User: What is the target, and where does the binder sit?

Reply: It is NsrR, a bacterial helix-turn-helix transcriptional regulator. The site spans helices, a neighboring strand and adjoining loops. All structures and binding changes here are computed, with none measured in a lab.

User: The target sequence is: MHLTSYTDYALRTLIYLGTQKNDNTLARIKEISEIYKVSTNHMSKVVYELGQIGLISTVRGKNGGIKLAKDPADINIGAVVRKTENLHIVECFDKENNMCIISPACNLKFTLNKALQAYLSVLDQYTLADVISNSDELLDIFRSHDRQV

The starting minibinder, our first baseline, is: DILKEALKNVKEEVKNMKDFEEIKKVMEKVAKELGDEYTWDYLDDYDGGEVTYNFFFKSKDNKTFVVVSVEYDEDDEEDPEVNVSIEEFENQ

Folding the sequences together gives this model.
């Protein structure tokens, strides 16, 4: 199972911002783009969408930037993935594009749905705060990549 | 195709603009042509003299997402780089 690029960078953006929570400096799109080596066009879309779902706030102008809109403890990982991810993991779940001839009687469909719910139920047990509990180590990594790699 | 007509002249209209309020007026015209089926907003990003203005247009049914970006270096007299990105989604 692979996360989409959008979900991957959405989670990475939240992780980065979570480690910056004690910093008076707001984060910049280009700063995050450079750390994760992704185009600013792609990152700007990620930032916009995270703003739309209420997970980040933006401050406009030369002294502006982006920050988390919620305490990391209030950001559930499973909830983020549900908002950012396409959860059609097989043709049978996609009713509009379902080409499987045995779909109505398929025990595989029910088994795969149980696996998906187990996957999401694990993620539901974690918040952003849990994921960034090693924030000092994460900050060291981000600072080393902030220099020209 | 209302979207393509609204965006047809955007690159040409802003190709030598660096003033945010002038660029925003062009984007406000785009928003009016797109009508109530679209919402729009913008983000600016400043990094070491590099300036990027991003304008987002998103259909209310979430099937279409447009980014118009205008990027220039404050230390450079060259015209800004203008990019238009259109994404269309099939689901929902």
């Amino acid at each position: 199972m692979h996360l989409t690029s959008y979900t991957d960078y959405a989670l990475r953006t939240l992780i980065y911002l979570g480690t910056q929570k004690n910093d008076n400096t707001l984060a910049r799109i280009k700063e995050i783009s450079e750390i994760y080596k992704v185009s600013t066009n792609h990152m700007s879309k990620v930032v916009y969408e995270l703003g739309q779902i209420g997970l980040i706030s933006t401050v406009r102008g030369k002294n502006g930037g982006i920050k988390l809109a919620k305490d990391p403890a209030d950001i559930n990982i499973g909830a983020v993935v549900r908002k950012t991810e396409n959860l059609h993991i097989v043709e049978c779940f996609d009713k509009e594009n379902n080409m499987c001839i045995i779909s109505p009687a398929c025990n595989l469909k029910f088994t795969l749905n149980k696996a998906l719910q187990a996957y999401l139920s694990v993620l539901d047990q974690y918040t952003l705060a849990d994921v960034i509990s090693n924030s000092d180590e994460l900050l060291d990594i981000f600072r080393s990549h902030d220099r020209q790699v | 195709d209302i979207l393509k007509e609204a965006l047809k002249n955007v690159k040409e209209e802003v190709k030598n603009m660096k003033d945010f309020e002038e660029i925003k007026k062009v984007m406000e015209k785009v928003a009016k042509e797109l009508g109530d089926e679209y919402t729009w907003d913008y983000l600016d990003d400043y990094d070491g003299g590099e300036v990027t203005y991003n304008f987002f247009f998103k259909s209310k049914d979430n099937k279409t997402f447009v980014v118009v970006s205008v990027e220039y270096d404050e230390d450079d007299e060259e015209d800004p780089e203008v990019n238009v990105s259109i994404e269309e989604f099939e689901n929902q």

The first step is Y46L/E87D. Binder Y46 lies against target G61 and K62, its backbone hydrogen-bonding to target R28, while binder E87 salt-bridges target K45. Is this bad news for binding?

Reply: Yes, predicted binding suffers, and no reliable pose emerges. Losing the ring may uncover the target loop, and aspartate may fall short of the lysine.

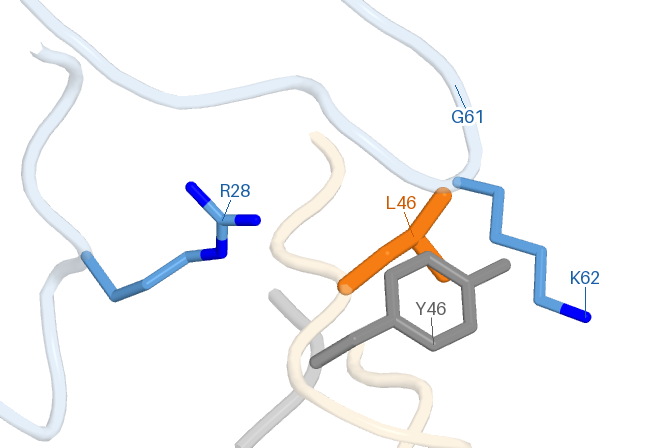
Y46L near target R28, G61 and K62, with the old side chain gray, the new one orange and target residues blue. Only one of the repeated predictions is pictured each time, with dashes for its possible hydrogen bonds; the text counts only contacts that most of the models share.

User: Binder D47 grazes target K30, and binder E74 pairs with target K62. Does D47V/E74D improve recognition?

Reply: No, predicted recognition worsens, and the placement becomes uncertain. Removing one acid and shortening another could weaken attraction to those lysines.

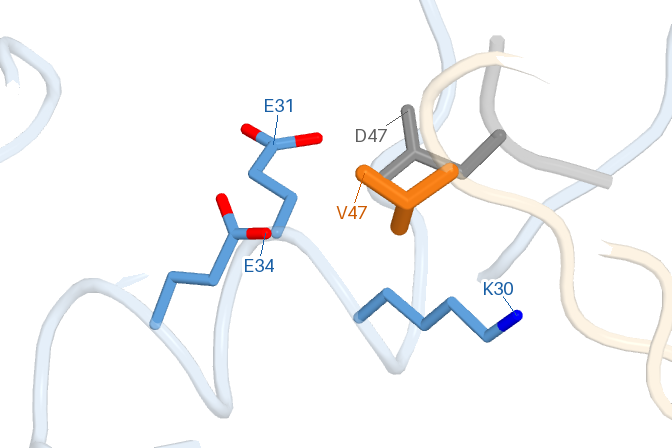
D47V overlaid on the earlier pose, near target K30, E31 and E34.

User: On the first strand, binder D41 touches target Y48 and salt-bridges R60. Binder D44 rests on R60 and hydrogen-bonds to target G61's backbone. How does D41E/D44Q rate for affinity?

Reply: Strongly negative, most likely, with no dependable pose predicted. Both side chains lengthen and one loses its charge, which may spoil a close fit around the target's arginine.

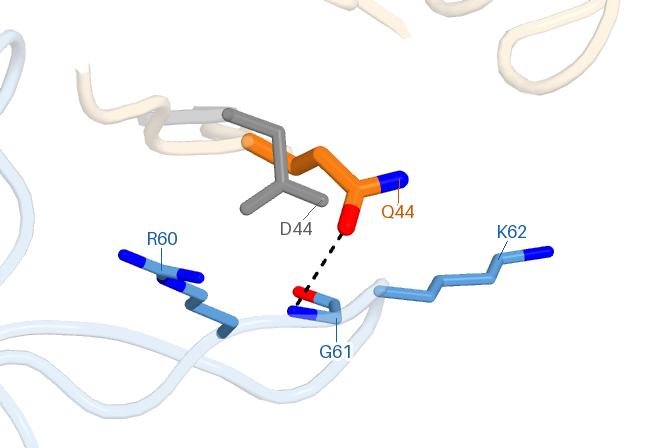
D44Q beside target R60, G61 and K62.

User: D41V/E87F replaces the binder acids paired with target R60 and K45. Does it bind more tightly than the baseline?

Reply: No, much less tightly in the prediction, which settles on no clear pose. Hydrophobic side chains cannot form those salt bridges, a plausible cause.

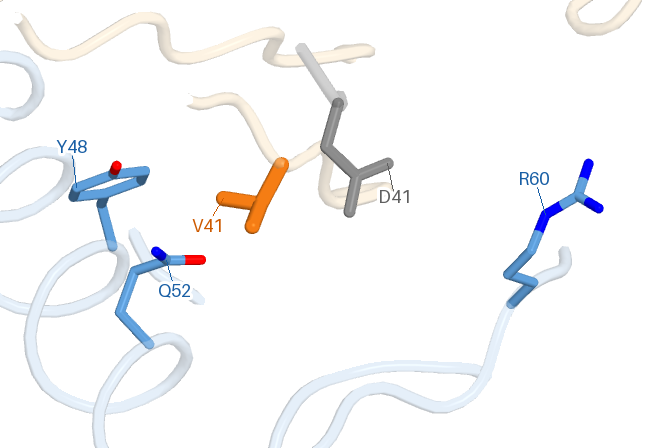
D41V near target Y48, Q52 and R60.

User: Binder V51, on the second strand, has no lasting target contact. Binder F65, on the third, lies against target K45 and Y48. Would V51I/F65L make a stronger or weaker binder?

Reply: Stronger, as modelled, so it becomes the baseline. I51 stays off the target and L65 keeps the same partners, while binder L43 gains target Y48 and binder F56 gains target K45. The sheet may settle better, though neither swap can be credited alone.

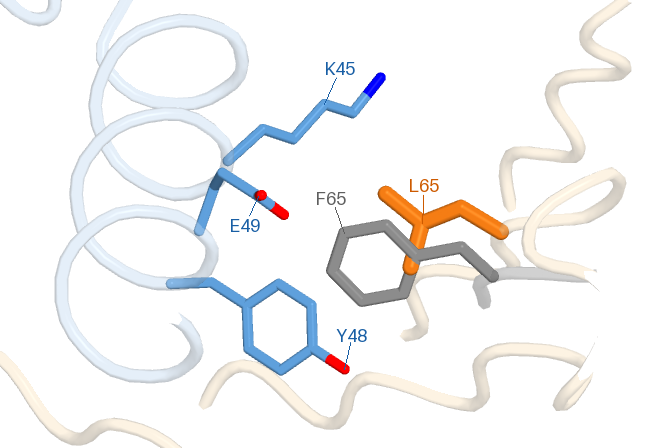
F65L beside target K45, Y48 and E49.

User: In a binder loop, N62 makes no regular target contact and K63 salt-bridges target E96. Does N62E/K63E reduce the hold?

Reply: No, the predicted hold is about the same, and the baseline stays. Neither glutamate engages the target, suggesting that the lost bridge contributes little.

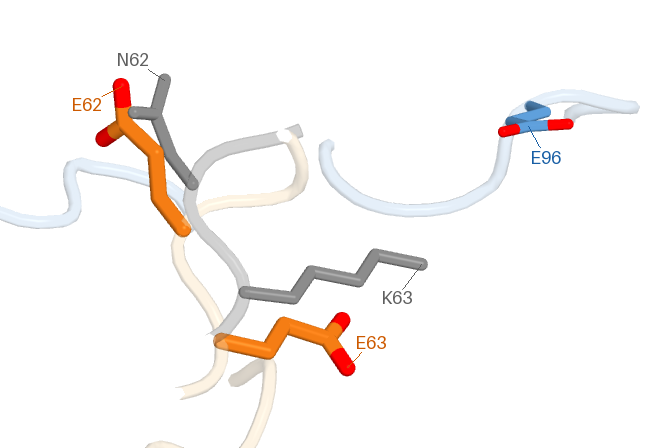
N62E/K63E with target E96.

User: On the second strand, binder N54 brushes target S44, and binder F56 covers target S44, K45 and Y48. Is N54S/F56Y bad news?

Reply: Yes, computed binding drops. S54 still brushes S44 and Y56 adds hydrogen bonds to it, but binder D47 loses target K30. Accommodating the hydroxyl may shift the binder unfavorably.

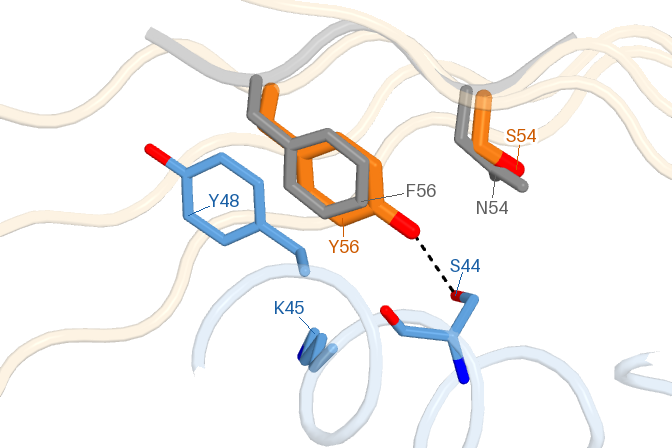
N54S/F56Y against target S44, K45 and Y48.

User: Binder E74, in a loop, pairs with target K62, and binder E87, on the fourth strand, with target K45. Does E74Y/E87R improve recognition?

Reply: No, it is predicted to worsen. Y74 leaves the interface, and R87 only skims target Y6 and K45. Binder Y42 gains a hydrogen bond to target R60, apparently too little to offset both lost salt bridges.

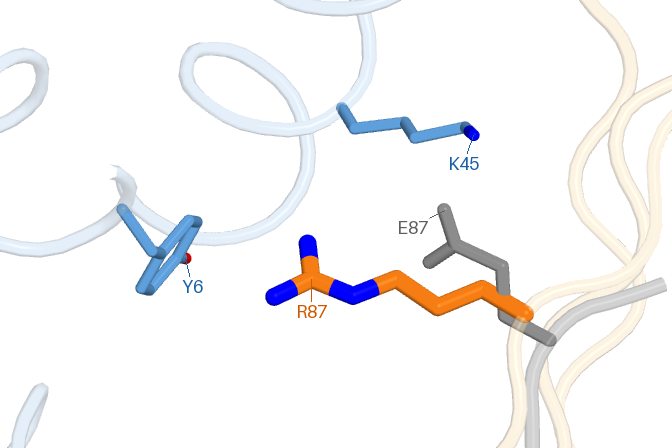
E87R near target Y6 and K45.

User: How does F56Y/E71D rate? Binder F56 sits on target S44, K45 and Y48, and binder E71 now just reaches target K30.

Reply: Negative for predicted affinity. Y56 hydrogen-bonds to target S44's backbone but loses K45, D71 disengages, and binder L43 slips off target Y48. Both F56Y variants fare worse, hinting that this patch prefers a plain ring, though each carries another swap.

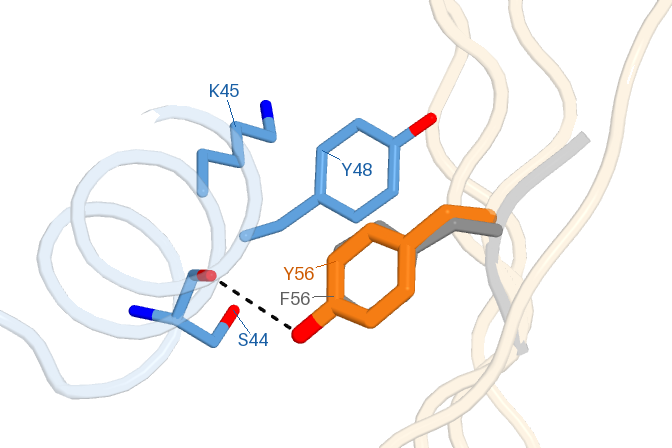
F56Y beside target S44, K45 and Y48.

User: Binder D45 touches target I29 and hydrogen-bonds to the backbone of I29 and K30, while binder E87 bridges to target K45. Does D45N/E87K bind more tightly?

Reply: No, less tightly in the model. N45 merely grazes target R28, I29 and K30, and K87 has little contact with target K45. A carboxylate probably accepts hydrogen bonds from those backbone NH groups better than an amide, and the lysines may repel.

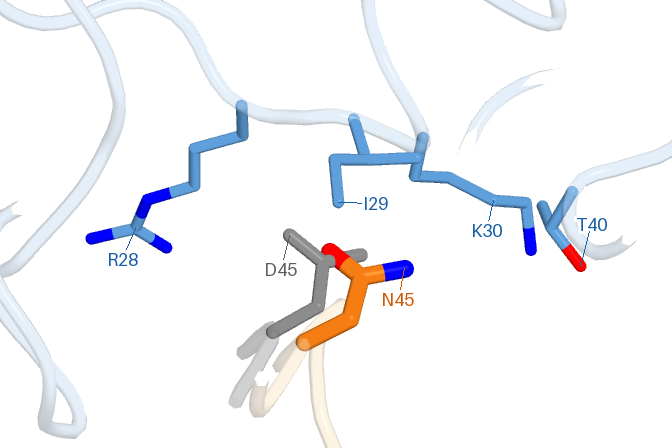
D45N near target R28, I29, K30 and T40.

User: Binder D44 meets target R60 and G61, and binder E71 lightly touches target K30. Is D44R/E71K stronger or weaker?

Reply: Far weaker, by prediction, with no trustworthy pose. Both swaps put positive charge beside basic target residues, so repulsion is a likely explanation.

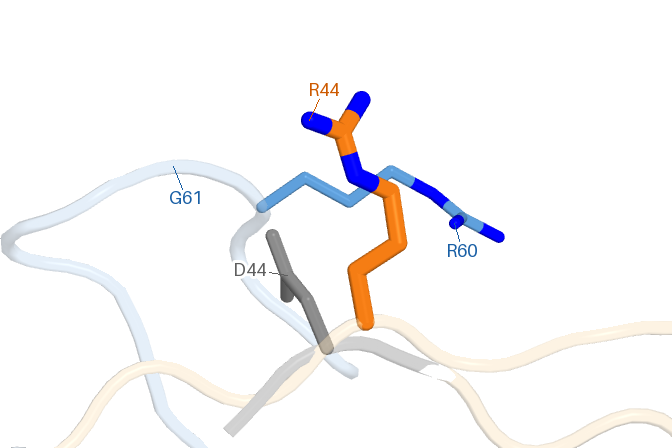
D44R beside target R60 and G61.

User: Binder K58 lies on target Y48 and salt-bridges E49, and binder V67 touches target K45. Does K58F/V67Y reduce the hold?

Reply: Yes, the predicted hold falls sharply, and no convincing pose remains. The rings may crowd the target helix, and phenylalanine cannot pair with its glutamate.

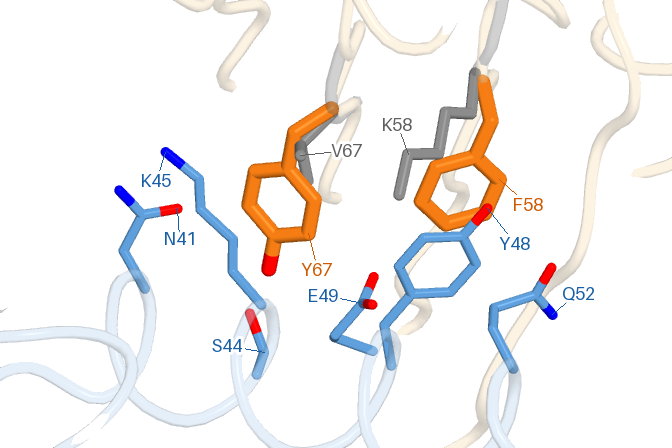
K58F/V67Y overlaid on the earlier pose, near target N41, S44, K45, Y48, E49 and Q52.

User: D44V/E74I changes the binder acids that meet target R60, G61 and K62. Is that bad news?

Reply: Yes, predicted binding suffers badly, and the pose is unresolved. These nonpolar side chains offer neither a hydrogen bond nor a countercharge, which this basic loop seems to need.

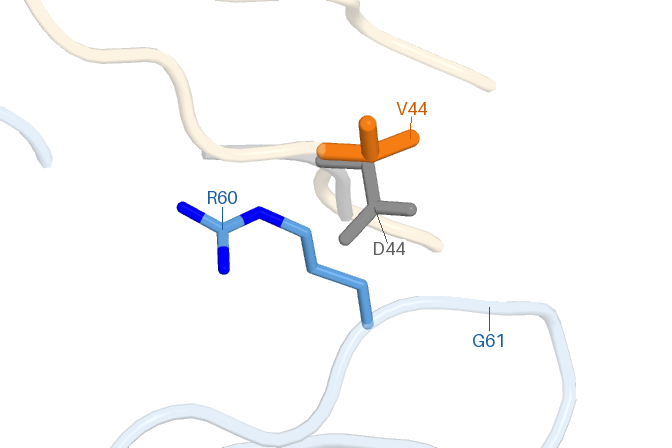
D44V overlaid on the earlier pose, beside target R60 and G61.

User: Binder N54 has only a glancing contact with target S44, and binder S69, on the third strand, has no consistent partner. Does N54Y/S69A improve recognition?

Reply: Yes, modelled recognition improves, making this the baseline. Y54 rests against target I29 and S44, while A69 stays clear of the target. Binder L43 loses target Y48, and binder F56 loses target K45. The ring plausibly fills unused space, perhaps with help from the smaller alanine.

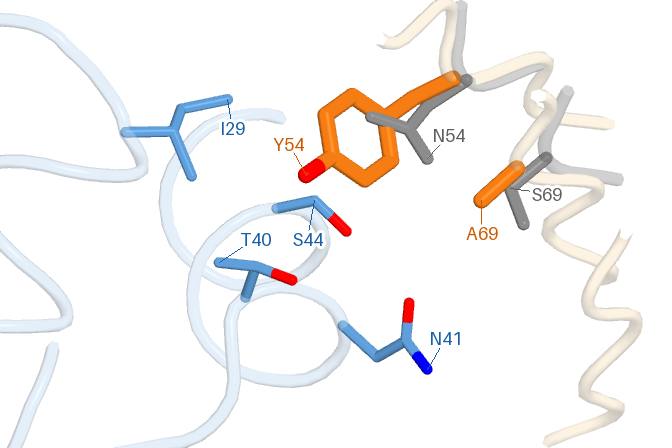
N54Y/S69A near target I29, T40, N41 and S44.

User: Binder K63 now only brushes target E96, and binder V66, on the third strand, has no stable target contact. How does K63E/V66Y rate?

Reply: Positive for predicted affinity, so both swaps carry forward. Neither new residue engages the target. Binder D41 and L43 gain target Y48, and binder Y54 gains target T40. Meanwhile, binder K58 loses target E49, and binder V67 and S85 lose target K45. The effect looks indirect, and the contacts don't establish its cause.

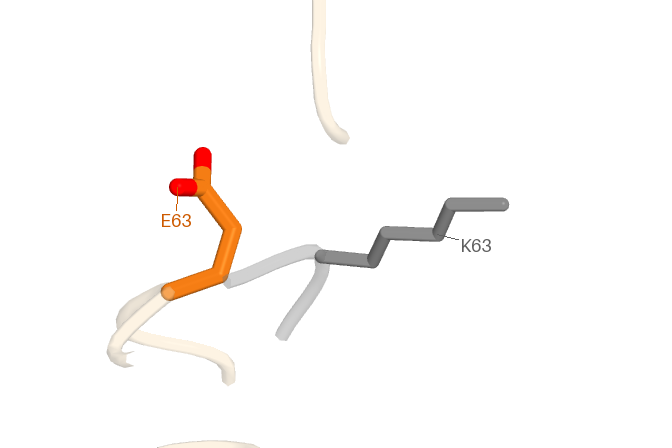
K63E with the old binder overlaid on the new pose, and no target residue close enough to draw.

User: Binder D44 still meets target R60 and G61's backbone, and binder D47 rests on target K30. Does D44E/D47E bind more tightly?

Reply: No, it is expected to bind less tightly. Both glutamates keep the charge and the partners, so the contacts don't explain the drop. The extra length may fit less comfortably.

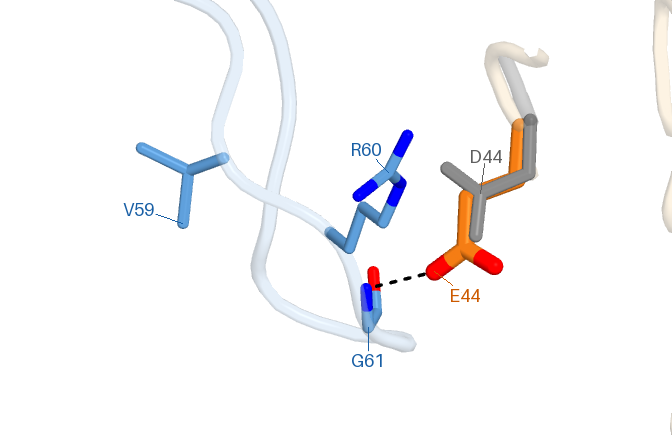
D44E beside target V59, R60 and G61.

User: Binder K32, in the second helix, and binder E90, in a loop, have no persistent target contacts. Is K32E/E90D stronger or weaker?

Reply: Neither; predicted binding is comparable, so the baseline stands. Both remain off the interface, which probably explains it.

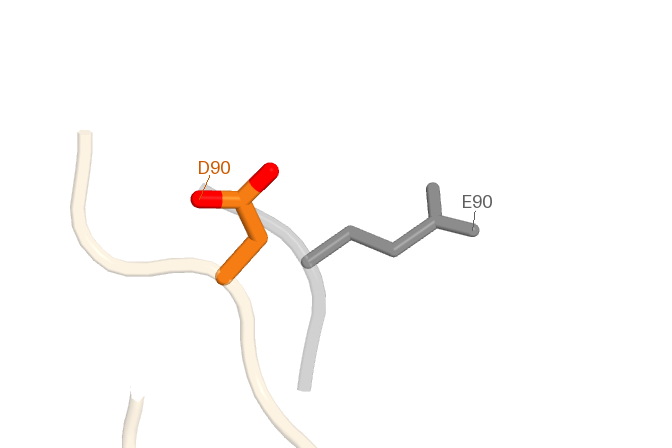
E90D, with no target residue near enough to draw.

User: Which design comes out best?

Reply: The one carrying V51I/N54Y/K63E/F65L/V66Y/S69A, predicted to bind far better than the start, with a confidently modelled interface.

Its sequence is: DILKEALKNVKEEVKNMKDFEEIKKVMEKVAKELGDEYTWDYLDDYDGGEITYYFFFKSKDNETLYVVAVEYDEDDEEDPEVNVSIEEFENQ

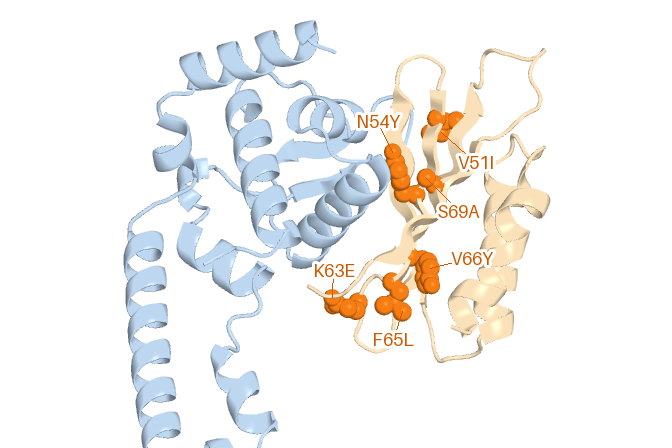
The final complex, with the target pale blue, the binder pale orange and changed side chains as orange spheres.

User: What does this target want from a binder?

Reply: The predictions favor an acidic first strand along the target's basic loops. Binder D41 pairs with target R60, while binder D44 and D45 hydrogen-bond to the target backbone at G61 and at I29 and K30. Binder Y42 and Y46 add backbone hydrogen bonds to target R60 and R28. Binder E50, E71 and D47 gather around target K30, and binder E74 pairs with target K62.

They also favor hydrophobic cover nearby: binder L43 on target V47, Y48 and T58, binder Y54 on target I29, T40 and S44, and binder F56 on target S44 and Y48. Binder V67, S85 and E87 end up against target N41, with binder F89 covering target N41, H42 and K45.

Every swap comes paired, so individual preferences are inferences. The predictions argue against neutralizing, reversing or resizing the interface acids, adding a hydroxyl at binder position 56, or putting rings at binder positions 58 and 67 together.